# Reshaping a minibinder for a DegV family protein

The starting design was a 91-residue minibinder that laid its helix across a DegV family protein from unclassified Chloroflexota, with strands and loops touching the target alongside. Every structure and outcome here was computed, and none was tested at the bench.

Target: MVKIVTDSVSDIPPEVASELDITVIPLNVHFGTETYRDGIDLSRTEFYEKLQSSSVLPKTSSAPPALFAEVFGQLAETTGEIFAVFLSHKFSTTWEVARQGIELMKSKCRVEVIDSTLAAMGQGLLVIEMARLASSGASLDRLKNDVAGVISRIQVRATLDTLKYLAMGGRAYRQGTGVPSISPEDKSYPGYQRW

Starting binder: MYKLKSIKLPLRITLKDPDSDDEDDDEVYDFTIEFGYIDGFDSSDINTVLIAIMMVELIQEELAELTGFKVEINFEILDDNGVIFKGKISN

Backbone model:
Amino acid sequence: MVKIVTDSVSDIPPEVASELDITVIPLNVHFGTETYRDGIDLSRTEFYEKLQSSSVLPKTSSAPPALFAEVFGQLAETTGEIFAVFLSHKFSTTWEVARQGIELMKSKCRVEVIDSTLAAMGQGLLVIEMARLASSGASLDRLKNDVAGVISRIQVRATLDTLKYLAMGGRAYRQGTGVPSISPEDKSYPGYQRW
Amino acid sequence: MYKLKSIKLPLRITLKDPDSDDEDDDEVYDFTIEFGYIDGFDSSDINTVLIAIMMVELIQEELAELTGFKVEINFEILDDNGVIFKGKISN
């Protein structure tokens, strides 16, 4: 059975991750020189206290390559196929670092690393969909082939929700697209919004 | 129980020509971005706030790189109860 891996920014409820056998790798959150593992070391109350009191904005960073190698290696004891989906490379080097982790693995296992081009709830929806396909017996090749279509459907849904808000408020989407529109070269600035 | 909620991110982007000291020469653009999230567990809104902040940083960095100007972004993060954070980033 294909094992599913993602990062902590995927915004997946812990009970859902457990039910679908999704492995979640924590990103690091930095308030200056203080470092915390996302979803592990920092309560909601502590986060907002630090956010309000800090003179610098919080930063995120990837887990180190060795952690990816360790996690993938542990999963490889029970599977030959891993499907790993991470937040957009525009936000984090996690995608690149995970690939470096694969190079450190001792065991042979097919690991597919996907740049979701999404974050937070959109990434979580993608990961959950792919995990459901895997739990129903889908192969790694099937997941690889389907992922782009699932990403596209999620982006369309988020765009429709944004258009509903624009119809109510009028200006946010046009002003938020001070970047180029739908072109493949265009950068994605909105989290759930379509290019 | 999990509920779908949203965070609003109003941005004010100010482009400052490095050859001018006159604030009347500044270009100002106002945007609001909205993020959906699932409420009902501790990390849900934290991740959305982190993504919102990372997006502001990305916009600032790319605009500063493309224009060569000082790019100042003043932003707020709002939930249904009002402003939960105000921030500023500049090169």
């Amino acid at each position: 059975m294909v094992k599913i891996v993602t990062d902590s920014v995927s915004d997946i409820p812990p009970e859902v991750a457990s039910e679908l056998d999704i492995t979640v790798i924590p990103l690091n959150v930095h308030f200056g020189t203080e470092t915390y593992r996302d979803g592990i070391d920092l309560s909601r109350t502590e986060f907002y206290e630090k956010l309000q009191s800090s003179s610098v904005l919080p930063k995120t960073s990837s887990a180190p390559p060795a952690l990816f190698a360790e996690v993938f290696g542990q999963l490889a004891e029970t599977t030959g196929e891993i499907f790993a989906v991470f937040l957009s490379h525009k936000f984090s080097t996690t995608w690149e670092v995970a690939r470096q982790g694969i190079e450190l693995m001792k065991s042979k296992c097919r690991v597919e690393v996907i740049d979701s081009t999404l974050a937070a709830m959109g990434q979580g929806l993608l990961v959950i969909e792919m995990a459901r396909l895997a739990s129903s017996g889908a192969s790694l090749d099937r997941l690889k082939n389907d992922v782009a279509g699932v990403i596209s459907r999620i982006q369309v849904r988020a765009t429709l929700d944004t258009l509903k808000y624009l119809a109510m408020g009028g200006r946010a989407y046009r002003q938020g697209t001070g970047v180029p529109s739908i072109s493949p070269e265009d950068k994605s600035y909105p989290g759930y919004q379509r290019w | 129980m999990y509920k779908l909620k949203s965070i609003k991110l109003p941005l004010r982007i100010t482009l400052k020509d490095p050859d001018s000291d006159d604030e009347d020469d500044d270009e100002v653009y106002d945007f609001t971005i909205e993020f959906g999230y699932i409420d009902g567990f501790d990390s849900s809104d934290i991740n959305t706030v982190l993504i919102a902040i990372m997006m502001v940083e990305l916009i600032q960095e790319e605009l500063a790189e493309l224009t060569g100007f000082k790019v100042e972004i003043n932003f707020e993060i709002l939930d249904d109860n009002g402003v939960i954070f105000k921030g500023k980033i500049s090169n």

Along the binder's helix, Ile46, Val49 and Leu50 gathered around target Phe47, while Met54 and Met55 met target Phe91. Binder Asp45 and Glu57 formed salt bridges with target Arg44 and Lys59, respectively. Outside the helix, binder Phe41 covered the target stretch from Asp11 to Pro14. Each mutant was built on the running best, initially this design, and compared with it.

## 1. I51L

Ile51, in the binder's helix, touched target Val9 and Ala119. With I51L, the binder was predicted to bind about as strongly, and the change was not kept. Leucine traded target Val9 for Phe91, and the binder shifted to reach target Leu163 and Leu166. Either aliphatic shape seemed acceptable here.

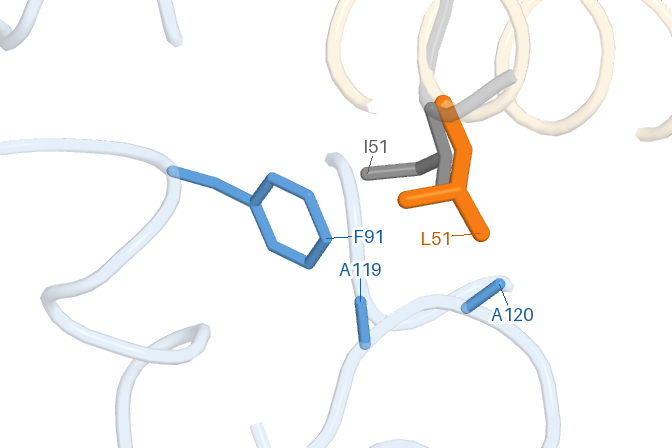
I51L beside target Phe91, Ala119 and Ala120 (blue), with the old side chain (gray) overlaid on the pose of the new one (orange). Throughout, dashed lines are the polar contacts of just the one model drawn; the text follows the consensus of the predictions, so the two can differ.

## 2. Y2F and Y37F

Two binder tyrosines lost their hydroxyls. Tyr2, in a loop, had rested on target Pro13 and hydrogen-bonded to Glu15, while strand residue Tyr37 grazed target Asp11 and Met121. The mutant showed poorer predicted binding. Phe37 settled against target Met121, but Phe2 made no lasting contact. The Tyr2 hydroxyl may have tethered its loop, though the two changes were never separated.

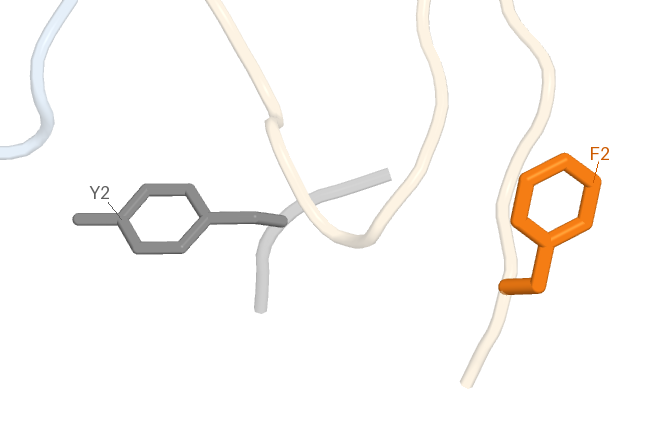
Y2F, with the old binder overlaid on the new pose and no target residue near enough to draw.

## 3. I38V and L58R

Binder Ile38, on a strand, touched target Met121, and helical Leu58 touched target Lys90. Once I38V and L58R were in the sequence, computed affinity was lower. Both contacts survived a shift in pose, and Arg58 added target Phe91 and a hydrogen bond to the Lys90 backbone. The contacts did not explain the decline.

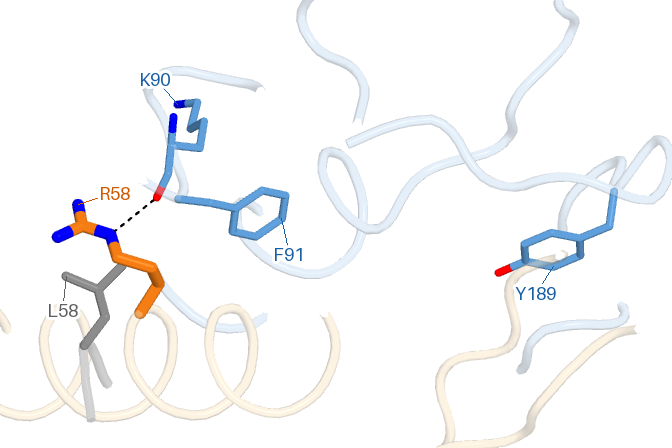
L58R near target Lys90, Phe91 and Tyr189.

## 4. S43Q

Ser43, early in the binder's helix, only brushed target Asp11. Given S43Q, the binder was expected to bind more strongly, and this became the running best. Gln43 hydrogen-bonded to the backbone of target Ser8 and lay against Asp38 and Gly39. In the adjusted pose, binder Asn47 also hydrogen-bonded to target Asp11. Glutamine's length probably carried a polar group to a partner that serine could not reach.

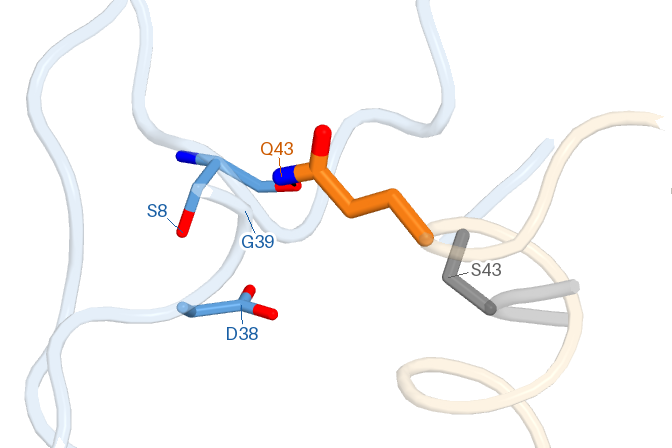
S43Q with target Ser8, Asp38 and Gly39.

## 5. F41N and F85Y

The binder's loop residue Phe41 spanned target Asp11, Ile12, Pro13 and Pro14, and its strand residue Phe85 met target Leu51 and Leu57. The F41N/F85Y mutant showed far poorer modelled binding. Tyr85 kept both neighbours, whereas Asn41 merely skimmed target Asp11 and Pro13. Losing the ring at 41 was the likelier cause, since aromatic faces stack well against prolines, but F85Y could have contributed.

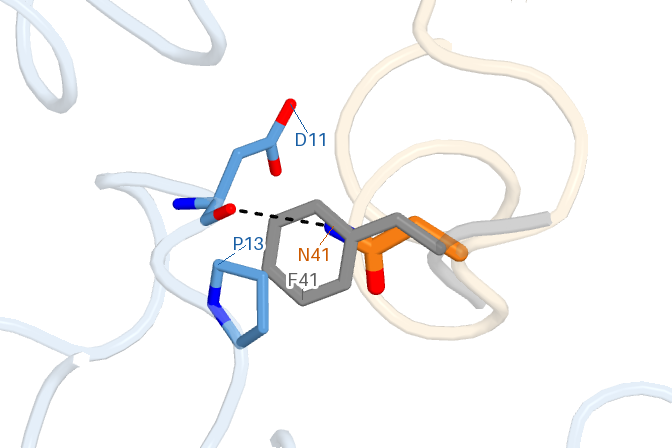
F41N near target Asp11 and Pro13, with the old binder overlaid on the new pose.

## 6. Y29Q and I46F

Binder Tyr29, on a strand, hydrogen-bonded to the backbone of target Gly170, and helical Ile46 sat against target Arg44 and Phe47. With Y29Q and I46F in place, predicted affinity fell. Gln29 touched target Leu166 instead, and Phe46 added target Asp38 and Tyr48. However, neighbouring binder residues Asp42, Ser44 and Asn47 lost contacts, suggesting that the bulky ring may have nudged the helix out of position.

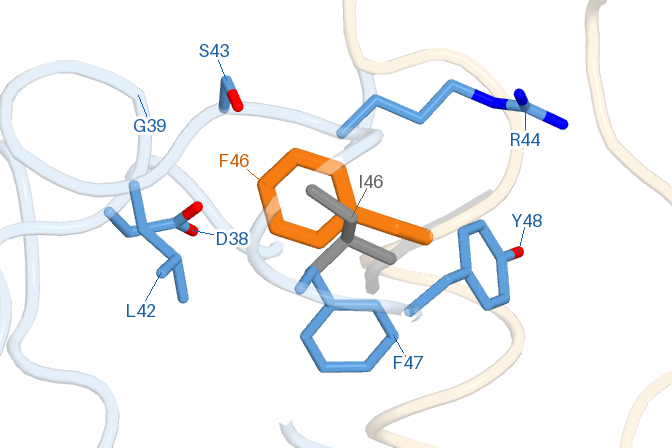
I46F among target Asp38, Arg44, Phe47 and Tyr48.

## 7. T32V and I38R

These changes shared a binder strand, where Thr32 had no stable partner and Ile38 now nestled against target Pro13, Met121 and Trp195. Carrying both, the binder was predicted to bind less strongly. Val32 found target Pro184. Arg38 kept target Met121 and hydrogen-bonded to the Asp11 backbone, but left Pro13 and Trp195. A charged side chain may have suited this greasy patch poorly.

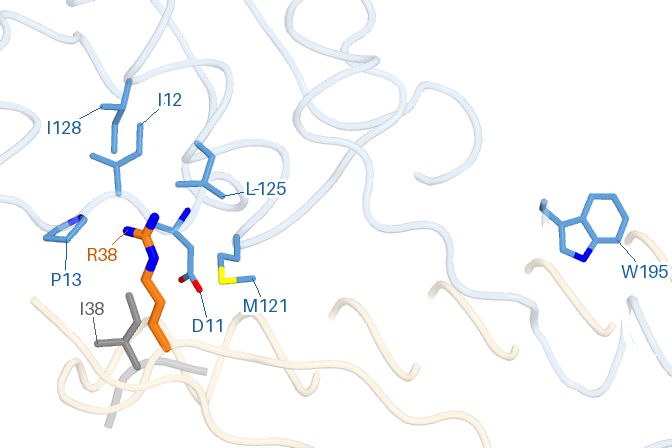
I38R with target Asp11, Pro13, Met121 and Trp195.

## 8. E62N

Glu62, on the binder's helix, formed a salt bridge with target Lys90. The E62N mutant showed essentially unchanged binding in the prediction, so the running best stood. Asn62 had no consistent target contact. The bridge was apparently worth little, as often happens when water competes for both charges.

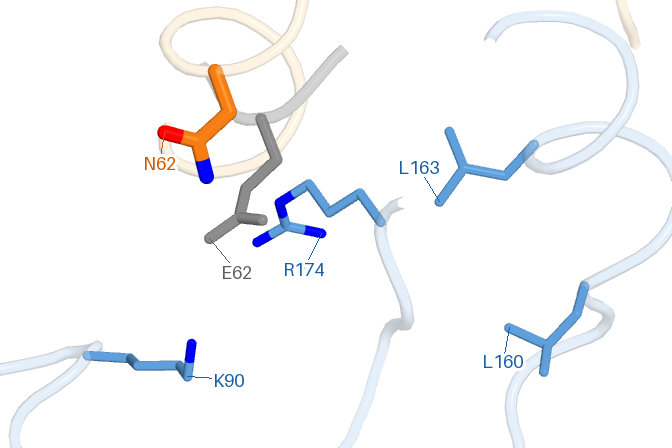
E62N near target Lys90, Leu160, Leu163 and Arg174.

## 9. F85W

Binder Phe85 leaned from its strand onto target Leu51 and Leu57. Once it became tryptophan, expected affinity was lower. Trp85 touched the same leucines, but the pose moved and binder Ile89 lost target Leu57. The larger ring may have crowded a site that phenylalanine already filled.

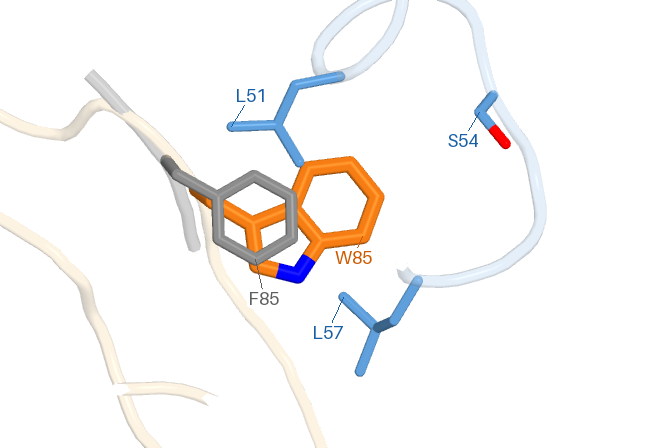
F85W beside target Leu51, Ser54 and Leu57.

## 10. I38T and I53V

Binder Ile38 contacted target Pro13, Met121 and Trp195, while helical Ile53 contacted target Leu57 and Pro58. With I38T and I53V, the binder was computed to bind far less strongly. Val53 retained its partners, but Thr38 exchanged its hydrophobic ones for hydrogen bonds to target Asp11. Those bonds probably could not repay the lost packing, although the shorter Val53 may also have mattered.

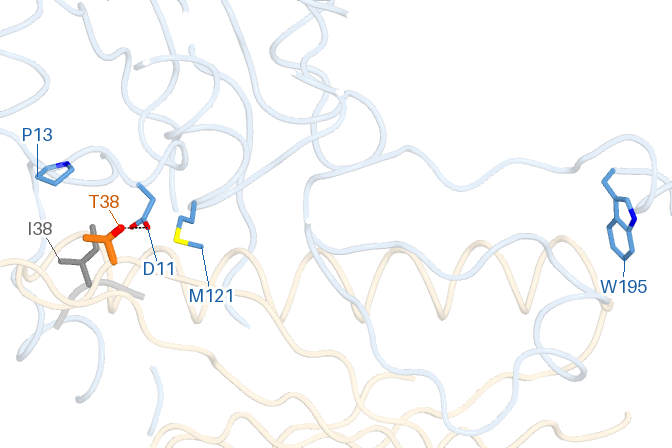
I38T with target Asp11, Pro13, Met121 and Trp195.

## 11. G36P and M54E

Gly36, on a binder strand, scarcely reached target Met121 and Tyr192, and helical Met54 lay against target Thr60 and Phe91. The G36P/M54E mutant showed better predicted binding and became the running best. Pro36 rested on target Met121. Glu54 kept methionine's neighbours while hydrogen-bonding to both the backbone and side chain of target Thr60. Those bonds, proline's packing or its rigidity could each have helped.

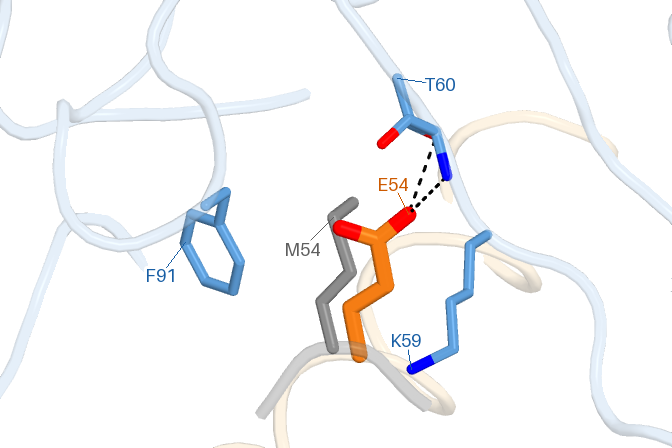
M54E beside target Lys59, Thr60 and Phe91.

## 12. D45S and L50A

In the binder's helix, Asp45 made a salt bridge to target Arg44 and a hydrogen bond to Tyr48, while Leu50 touched target Val29, Phe47 and Pro58. Once D45S and L50A were in, modelled affinity was higher, and both were carried forward.

Ser45 simply touched target Arg44, and Ala50 hardly met the target at all. But the binder resettled, with its Asp39 now bridging to target Arg44 and its Ile38 regaining target Pro13. Smaller side chains may have allowed a better overall fit, though neither change could be credited alone.

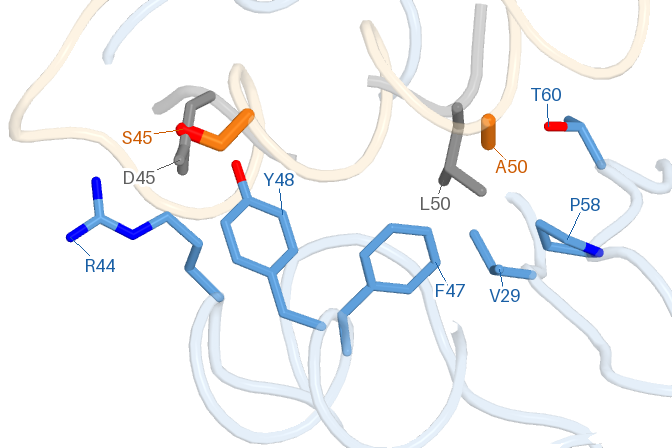
L50A and D45S with target Val29, Arg44, Phe47, Tyr48, Pro58 and Thr60.

## 13. E54V

Binder Glu54 hydrogen-bonded to target Thr60 and lay against Lys59 and Phe91. Changed by E54V, the binder was predicted to bind much less strongly. Val54 retained only target Phe91, and binder Glu57, Glu62 and Leu66 lost contacts as the pose shifted. Short and nonpolar, valine had neither methionine's reach nor glutamate's hydrogen bonding, which likely cost the helix its hold on target Thr60.

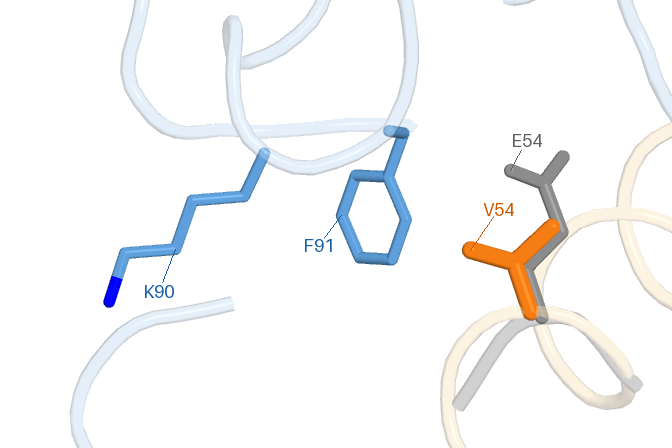
E54V near target Lys90 and Phe91, with the old binder overlaid on the new pose.

## 14. F31M

Phe31, on a binder strand, touched target Leu166 and Pro184. The F31M mutant showed poorer computed binding. Met31 held neither contact, although the binder stayed in place. A flexible chain apparently could not replace the broad, rigid ring.

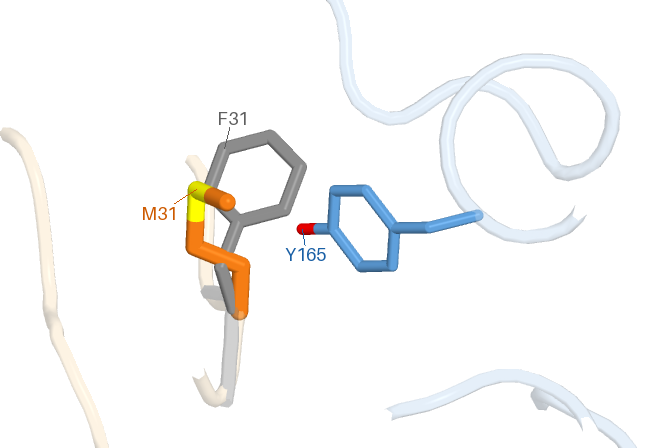
F31M near target Tyr165, with the old binder overlaid on the new pose.

## 15. F69L and I84S

The binder's loop residue Phe69 lay against target Arg174. Its strand residue Ile84 touched target Tyr48 and made a backbone hydrogen bond to Gln52. With F69L and I84S in the sequence, predicted affinity was far lower. Leu69 lost touch with the target, and Ser84 kept only the backbone bond. Binder Tyr2 and Leu4 also came away, suggesting that one or both of the replaced side chains had steadied the whole pose.

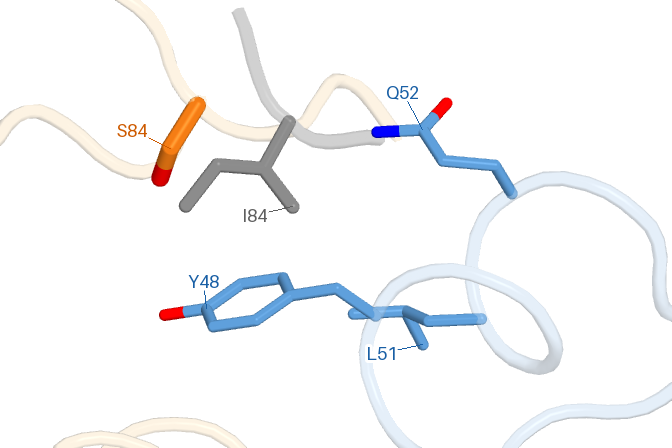
I84S beside target Tyr48, Leu51 and Gln52.

## 16. S44A and I46T

In the binder's helix, Ser44 hydrogen-bonded to target Asp11, and Ile46 fitted against target Leu42, Arg44 and Phe47. Given S44A and I46T, the binder was expected to bind far more weakly. Ala44 made a backbone hydrogen bond to target Tyr48 instead, Thr46 lost target Leu42, and binder Phe41 left target Asp11, Ile12 and Pro13. The pair probably unseated the start of the helix and its adjoining loop.

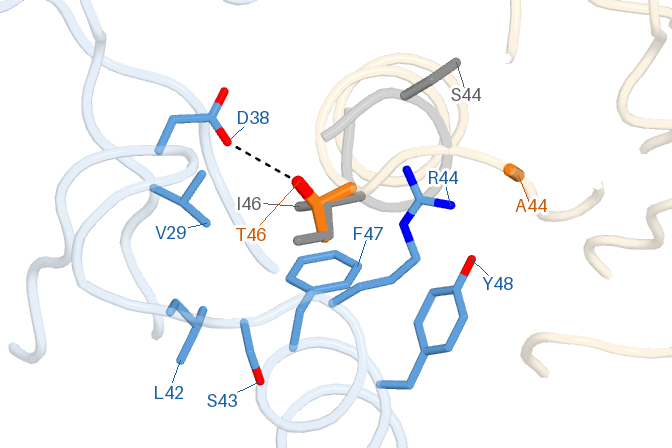
I46T and S44A with target Leu42, Arg44, Phe47 and Tyr48.

## What this target wants

The overall best was mutant 12, carrying G36P, S43Q, D45S, L50A and M54E. It was predicted to bind far better than the start, through a confidently modelled interface.

Final binder: MYKLKSIKLPLRITLKDPDSDDEDDDEVYDFTIEFPYIDGFDQSSINTVAIAIEMVELIQEELAELTGFKVEINFEILDDNGVIFKGKISN

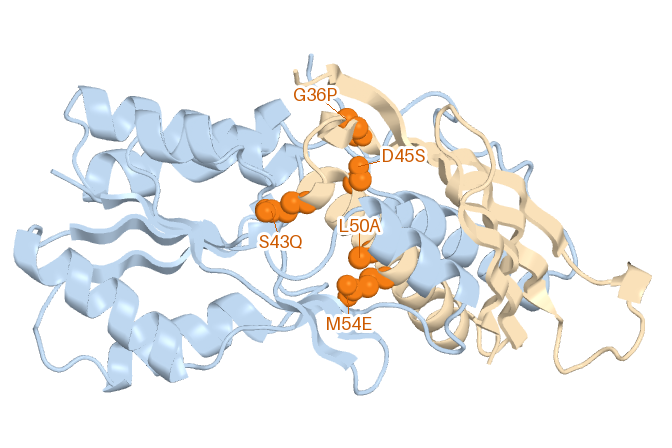
The final complex, with the target pale blue, the binder pale orange and the changed side chains as orange spheres.

The predictions favored a helix with polar side chains long enough to reach the target's backbone: binder Gln43 to target Ser8, and binder Glu54 to target Thr60. They also favored small residues at binder positions 45 and 50, tried only together, and proline at 36, introduced alongside Glu54. Position 51 accepted isoleucine or leucine, and the salt bridge at 62 looked dispensable.

Around those polar anchors, the predictions favored well-fitted hydrophobic groups on the binder: phenylalanine at 31 and 85 and, judging from paired changes, phenylalanine at 41 and 69 and isoleucine at 38, 46 and 84. Paired changes likewise supported keeping the hydroxyls of binder Tyr2 and Ser44. The predictions argued against valine at 54, larger rings at 46 or 85, and polar replacements for the side chains covering the target's hydrophobic patches, even when those replacements brought new hydrogen bonds.